Mutating a minibinder against thymidylate kinase

The target was thymidylate kinase from Chrysiogenaceae.

Target sequence: MNGRFISFEGPDGAGKTTQLSLLSRYLDDRDILHHCTREPGGTPGAEAIRNLIFDSRHNLVPRAELLLFAAARAQHVEERIMPLLEKGIWVLCDRFTLSTLVYQGYGRGLDRELIGQLNAIATCGLAPHMQLVLDVEAEAGQNRVQQRLENNNSFDALSEDFHRRVVAGFREVASHDAHCRLIDGSRNPEQVHGSIVAALHEGGLLDG

Starting binder sequence: MRFSVYEIIAILRRAAEALEAGDDDFSDEEMAELKAAYAQSLYMLSFAGDDGEDDNPLLRELRREQERFLRALAAR

The predicted pose of the binder on its target:
């Protein structure tokens, strides 16, 4: 009847792009209409806001940056995601509300209650049917960086701290939400894809 | 310590140039600045396309300068 909204979450290097593509192909093979998108972005207006966040000659204060993420999400949800779902079209989204909570909240220390309020405003109550959290060790996504820094330990602690907080943040939020599925992203892509398909079946999303 | 994308690029480029010249004698303040800029580059690039597919030219330049810095650091 309605489409399914699936978000892909997780640290950088967890394989979200690969897994989104594999799921898209899987849905194509089953003749399930779907649209692949990303945040921040996904519409012309949301992409303009994305560019404001990342193409700035001015150093945005953290609260202003957070509000721009929320604005991009509001544009994306109302202009693209909700209308597609109402037409029975699946939406596969690279990053959504968990990314803001983890990166701005757990990673950068912004007020998580404020982030929750902004997410509620931006989404108008829309939530993914499933949030696929790809789990890796912080250093797995940065293994080339880690190997290059072995001769100079001055950078390891700082980089590892941020990534460790992000990895821990994703694990924490996934453990408290029945709509989140923590997926072992360290396996090969086909095994990770198999785990994702199994999670969708277990969640009743593929037998509808 | 927060930086604009332009400042991050400049900090990483300066560090890479110093390392390429064999100069890794950074003051405590320079090291703190560099660590903050590098951490911010990781944060920002988390939202870019994986292999430079993002249309944002500043994010592409940031990725190039981060990779240059990492190569210079690894060569030491």
């Amino acid at each position: 009847m309605n489409g399914r909204f699936i978000s892909f979450e997780g640290p950088d290097g967890a394989g979200k792009t690969t897994q989104l593509s594999l799921l898209s192909r899987y849905l194509d093979d089953r003749d399930i209409l779907h649209h692949c998108t990303r945040e921040p972005g996904g519409t012309p207006g949301a992409e303009a806001i994305r560019n404001l966040i990342f193409d700035s000659r001015h150093n945005l204060v953290p609260r202003a940056e957070l509000l721009l993420f929320a604005a991009a999400r509001a544009q994306h949800v109302e202009e693209r995601i909700m209308p597609l779902l109402e037409k029975g079209i699946w939406v596969l989204c690279d990053r959504f509300t968990l990314s803001t909570l983890v990166y701005q909240g757990y990673g950068r220390g912004l007020d998580r209650e404020l982030i929750g309020q902004l997410n509620a405003i931006a989404t108008c109550g829309l939530a993914p049917h499933m949030q696929l959290v790809l789990d890796v060790e912080a250093e797995a996504g940065q293994n080339r960086v880690q190997q290059r820094l072995e001769n100079n330990n001055s950078f390891d602690a700082l980089s590892e701290d941020f990534h460790r907080r992000v990895v821990a943040g994703f694990r924490e939020v996934a453990s408290h939400d029945a709509h989140c599925r923590l997926i072992d992203g360290s396996r090969n892509p086909e095994q990770v894809h198999g785990s994702i398909v199994a999670a969708l079946h277990e969640g009743g999303l593929l037998d509808g | 310590m927060r930086f604009s994308v332009y400042e991050i690029i400049a900090i990483l480029r300066r560090a890479a140039e110093a390392l390429e010249a064999g100069d890794d004698d950074f003051s405590d303040e320079e090291m703190a600045e560099l660590k903050a800029a590098y951490a911010q580059s990781l944060y920002m690039l988390s939202f870019a396309g994986d292999d430079g597919e993002d249309d944002n030219p500043l994010l592409r330049e940031l990725r190039r300068e981060q990779e240059r810095f990492l190569r210079a650091l690894a060569a030491r």

Every structure and binding outcome described here was computed, and none was measured.

Mutant 1. N56→H left predicted binding essentially unchanged from the starting design, the first reference. Binder N56, in a loop, had hydrogen-bonded to target N51. Histidine kept that bond and added some packing against the same residue, so the two polar side chains appeared to do much the same job. The mutation was not kept.

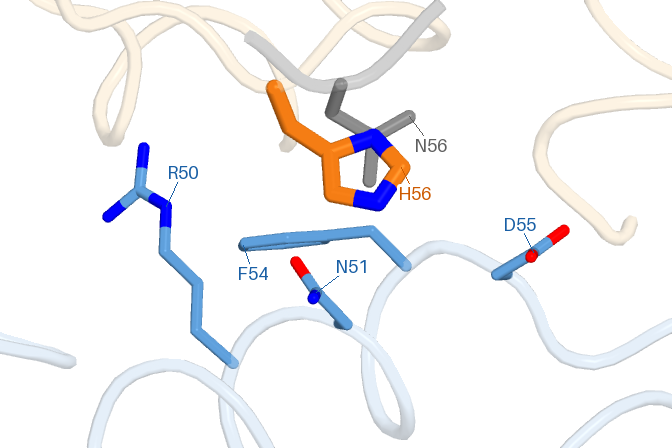
N56→H beside target R50, N51, F54 and D55, with the old side chain in gray, the new one in orange and target residues in blue. Each close-up shows one of several predicted models, with close polar atoms joined by dashes; some don't hold up in repeat predictions, and the text doesn't count them.

Mutant 2. With L59→Y, predicted binding was weaker. Leucine in the binder's third helix had rested against target F54, whereas tyrosine only grazed it. The larger, more polar ring probably fitted this hydrophobic contact less well, and L59 stayed.

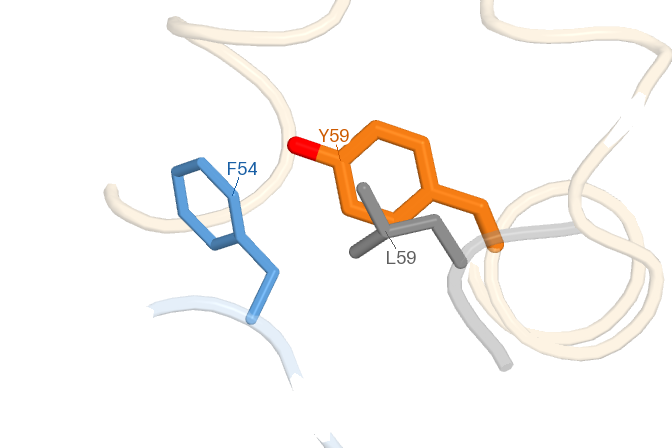
L59→Y near target F54.

Mutant 3. The predicted effect of K35→A/S46→T was negative. Both positions lay in the binder's second helix, where K35 had packed against target L158, and S46 had touched target Y103 and made a backbone hydrogen bond to R95. The mutant could not be placed reliably on the target, so its contacts offered no explanation. Alanine has less reach than lysine, and branched threonine is less comfortable in a helix, but neither was tested alone. Both were dropped.

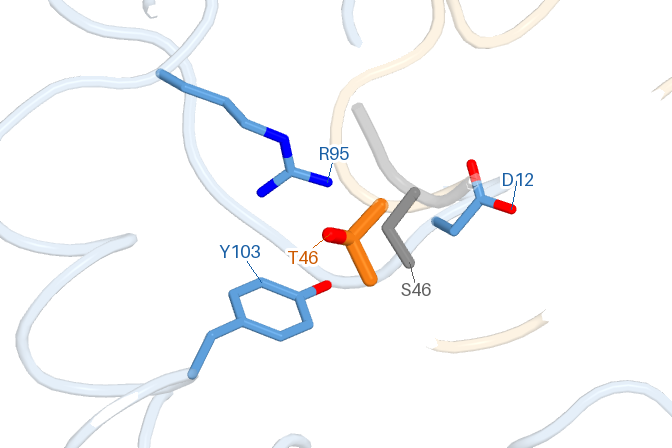
S46→T with target D12, R95 and Y103.

Mutant 4. R2→Q/F69→I made no appreciable difference to predicted binding. Near the binder's N-terminus, glutamine preserved the arginine's hydrogen bonds to target N59 and L60, and traded packing on P62 for a hydrogen bond to R108. In the third helix, binder F69 had only brushed target F155, and isoleucine made no lasting contact, so little seemed to be at stake there. The reference stood.

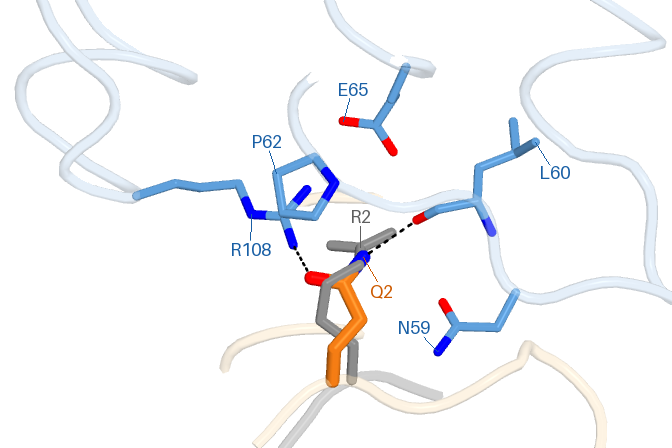
R2→Q among target N59, L60, P62, E65 and R108.

Mutant 5. S46→D gave much stronger predicted binding. Aspartate retained the serine's backbone bond to target R95 and its packing on Y103. It added hydrogen bonds to Y103 and the backbone of target D12, and packed against D12 and F162. These gains apparently outweighed the nearby negative charge of D12. A short carboxylate plausibly suited this site because it accepts hydrogen bonds well, and the kinase normally handles phosphate groups. This mutant became the reference.

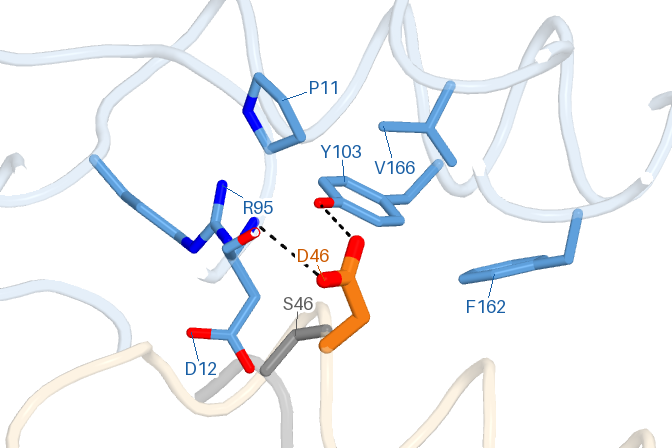
S46→D surrounded by target P11, D12, R95, Y103, F162 and V166.

Mutant 6. Predicted binding was much weaker for D46→W/L58→H. No dependable bound arrangement emerged, so new contacts could not be assessed. Tryptophan removed the carboxylate that had just proved useful and was probably too bulky for its site. Histidine replaced a third-helix leucine that had lain against target D55 and may also have contributed. Neither was retained.

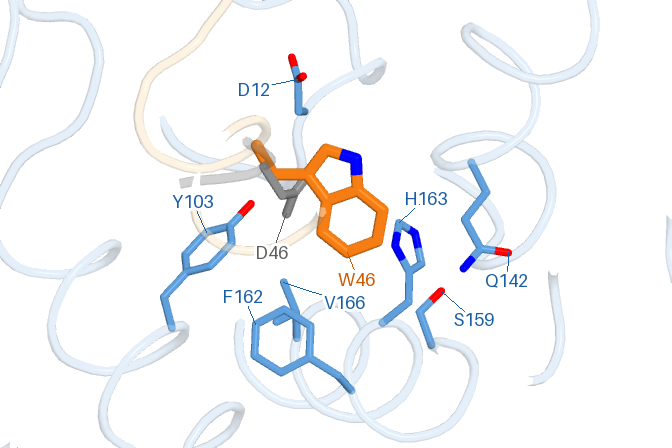
D46→W with target D12, Y103, Q142, S159, F162, H163 and V166.

Mutant 7. Y6→H/Y43→V/A48→L/F69→Y had a negative predicted effect. In the second helix, binder Y43 had hydrogen-bonded to target E65 and Q104 and packed on E65, Y103, R108 and F162. Valine, short and lacking a hydroxyl, reached only R108 and F162. Binder L48 added contact with target P40, although neighboring binder F47 lost P40 and F54. In the first helix, H6 kept target R57 but lost S56, while binder Y69 still met target F155. Losing Y43 was a plausible cause, though not an isolated one. The set was discarded.

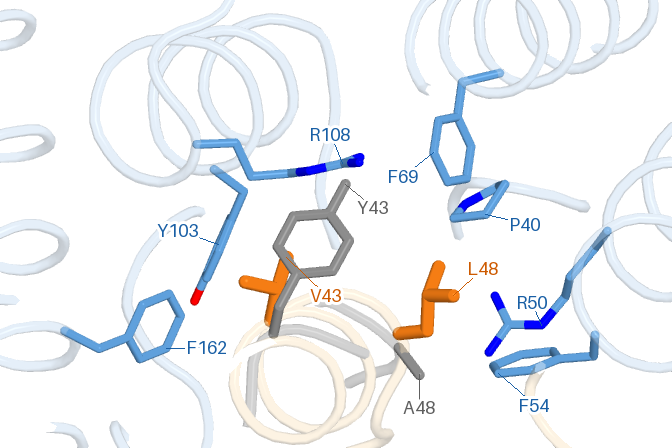
Y43→V and A48→L with target P40, R50, F54, F69, Y103, R108 and F162.

Mutant 8. For A48→L/N56→H, predicted binding was stronger. Alanine in the second helix had packed only on target F54. Leucine extended across target P40, F54 and F69, a hydrophobic patch suited to a larger aliphatic group, and kept the backbone bond to R50. Binder H56 hydrogen-bonded to target N51 and leaned on F54, both of which the reference's asparagine had scarcely reached. Binder D51 also gained hydrogen bonds to target D12 and G13. Since N56→H alone had been neutral in the starting design, leucine was the likelier contributor, but it was never tested singly. The pair entered the reference.

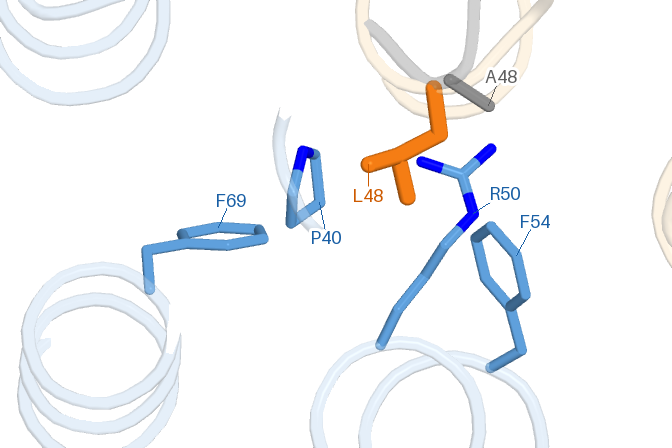
A48→L beside target P40, R50, F54 and F69.

Mutant 9. F3→Y/D46→I/D55→N/F69→A had a strongly negative predicted effect. Isoleucine still packed on target D12 and Y103 but made none of the aspartate's hydrogen bonds, suggesting that filling this site was not enough. Neutralizing binder D55, in the loop after the second helix, removed its salt bridge to target R38, although binder D50 formed one instead. Binder A69 lost target F155, and position 3 remained marginal beside target N59. The damage could not be assigned to one mutation, and all were dropped.

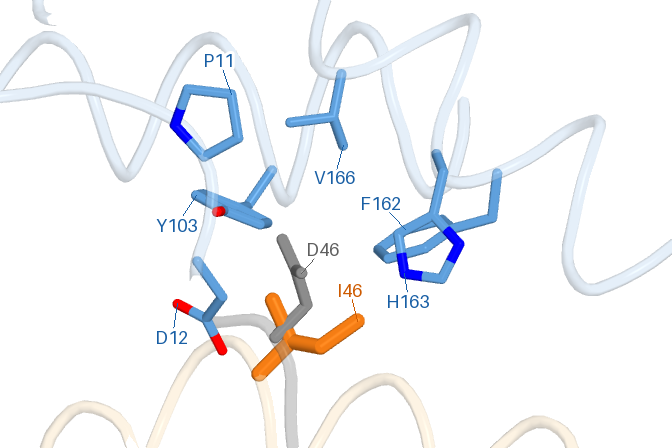
D46→I with target P11, D12, Y103, F162, H163 and V166.

Mutant 10. With R2→H/S4→T/Y6→R/L48→P, predicted binding became much weaker. In the reference, binder R2, S4 and Y6 had contacted the target loop containing D55, R57 and N59, and L48 had covered the hydrophobic patch. The mutant's position on the target was too uncertain to read contacts from. Proline was a natural suspect, as it lacks a backbone NH and can distort a helix. The reference was unchanged.

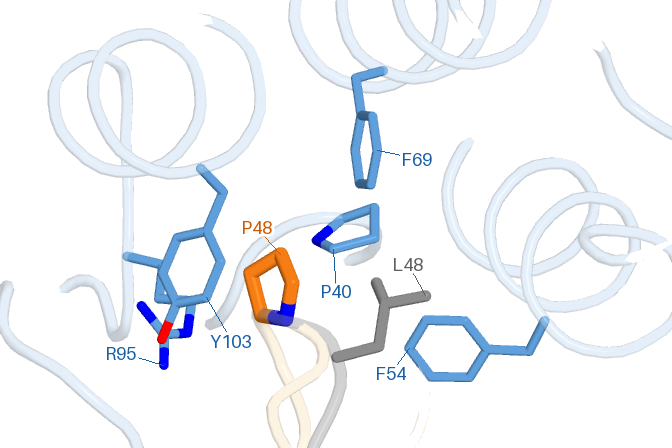
L48→P with target P40, F54, F69, R95 and Y103.

Mutant 11. F3→M/L42→N/L48→F/F69→Y also made predicted binding much weaker. Binder L42, in the second helix, had packed on target S159 and F162, while polar asparagine barely reached E160 and F162. Binder Y69, K35 and Y38 all loosened or lost their hold on target F155. Binder F48 kept the leucine's partners and added target R50 and I53, and M3 gained a backbone bond to target N59. Those gains evidently did not rescue the mutant, perhaps because packing around F155 and F162 mattered more. Nothing was carried forward.

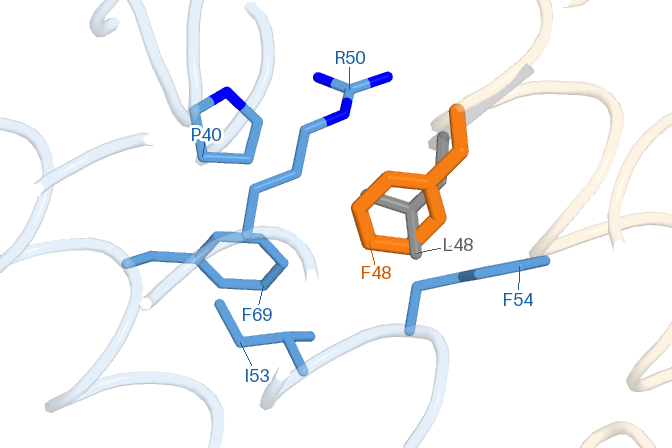
L48→F against target P40, R50, I53, F54 and F69.

Mutant 12. The predicted effect of R2→H/S4→A/Y6→R/E67→R was positive. Binder H2 kept the backbone bond to target N59, added another hydrogen bond to it, and packed on V61 and P62. Binder A4 only skimmed that loop, R6 gave up the tyrosine's contacts with target D55 and R57, and third-helix position 67 had no steady partner before or after. Elsewhere, binder D55 gained a salt bridge to target R50. The compact histidine ring may have fitted the loop well, but the contacts did not single out a cause. R2→H and Y6→R had also been in mutant 10, which pointed to L48→P or S4→T as the problem there. This mutant became the reference.

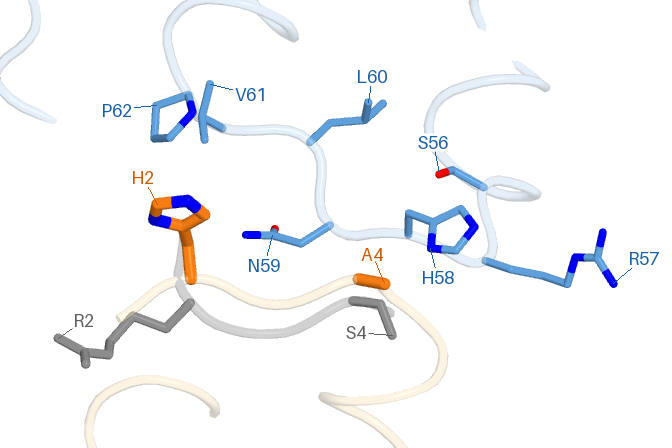
R2→H and S4→A along target S56, R57, H58, N59, L60, V61 and P62.

Mutant 13. Much weaker predicted binding followed F3→L/L45→F/D50→N/L58→F. Binder D50, in the loop after the second helix, had hydrogen-bonded to target T17, and asparagine, a poorer acceptor, lost that bond. Binder L3 lost the backbone bond to target N59. Binder F58 hardly met target F54, where leucine had packed, echoing L59→Y. Position 45 stayed only loosely near target D12. Several small losses may have added up, and the mutations were not kept.

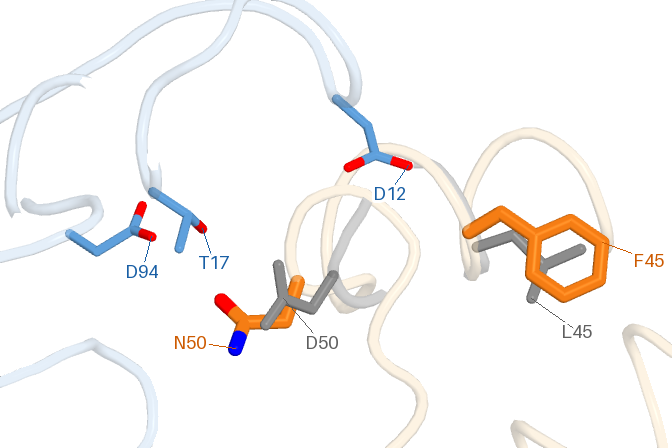
D50→N and L45→F near target D12, T17 and D94.

Mutant 14. D51→N was about neutral for predicted binding. In the same binder loop, asparagine kept the backbone bond to target D12 and removed the like-charge pairing with it, but lost the hydrogen bond to the backbone of G13. The two effects may have cancelled. D51 stayed.

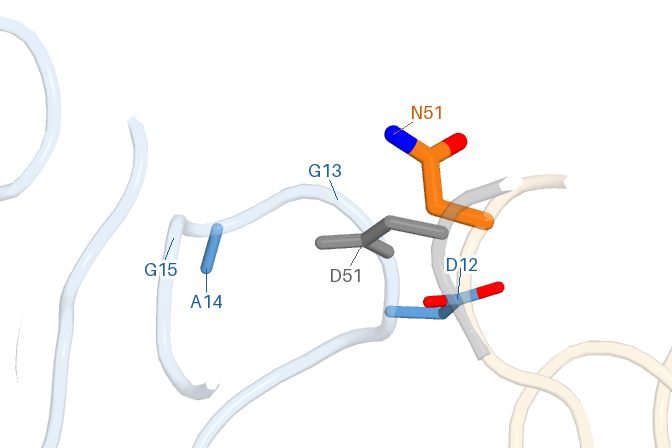
D51→N beside target D12, G13, A14 and G15.

Mutant 15. For F3→Y/M31→S/L34→I/Y43→L, the predicted effect was strongly negative. Like valine earlier, binder L43 retained target R108 and F162 but lost Y103 and the hydrogen bond to Q104. In the second helix, S31 no longer reached target F155 as methionine had, though I34 still did. Binder Y3 lost the backbone bond to target N59. Reduced packing at both 31 and 43 was a reasonable, unseparated explanation, and the reference stood.

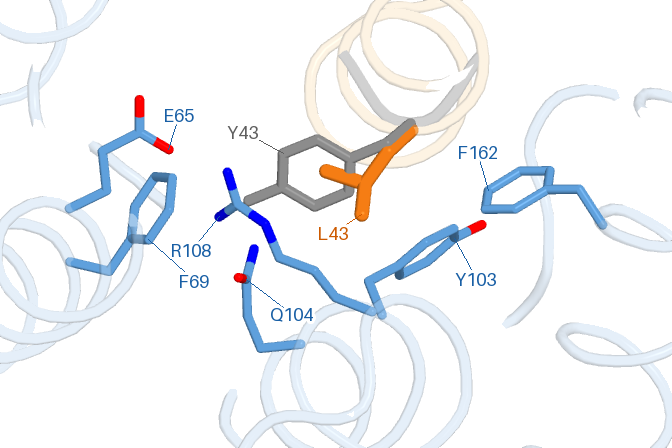
Y43→L with target E65, F69, Y103, Q104, R108 and F162.

The best design was mutant 12, carrying R2→H/S4→A/Y6→R/S46→D/A48→L/N56→H/E67→R. Its predicted binding was much stronger than that of the starting design, and its interface was modelled with confidence.

Final binder sequence: MHFAVREIIAILRRAAEALEAGDDDFSDEEMAELKAAYAQSLYMLDFLGDDGEDDHPLLRELRREQRRFLRALAAR

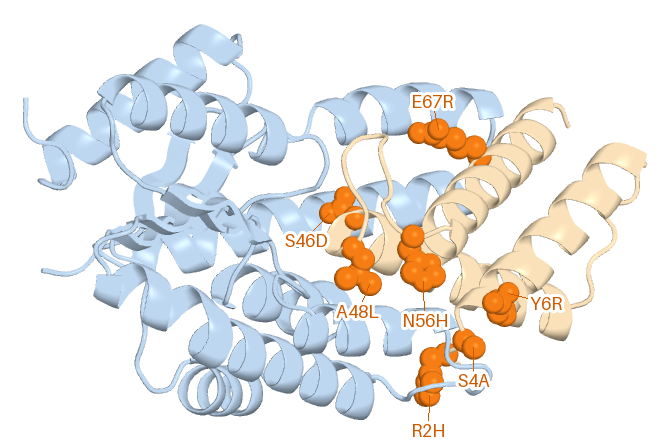
The final complex, with the target in pale blue, the binder in pale orange and side chains that differ from the start as orange spheres.

Overall, the predictions favored an interface built on the binder's second helix. The clearest preference was for aspartate at 46, hydrogen-bonded to target D12 and Y103. Around it, they favored tyrosine at 43 by target Y103 and Q104, and leucine at 48 on target P40, F54 and F69. Binder F47, never mutated, also lay against target F69, R95 and Y103. Hydrophobic binder residues M31, L34, Y38, L42 and F69 covered the target surface from F155 to F162, and leucines at 58 and 59 met target F54. Binder D50 and D55 supplied acidic partners for target T17, R38 and R50, and H2 engaged target N59, while positions 51 and 56 tolerated polar substitutes.

The predictions argued against an aromatic ring at 59. With less certainty, because these mutations came in groups, they also disfavored bulky or hydrophobic residues at 46, aliphatic residues at 43, proline at 48, phenylalanine at 58, small polar residues at 31 and 42, and loss of the charges at 50 and 55.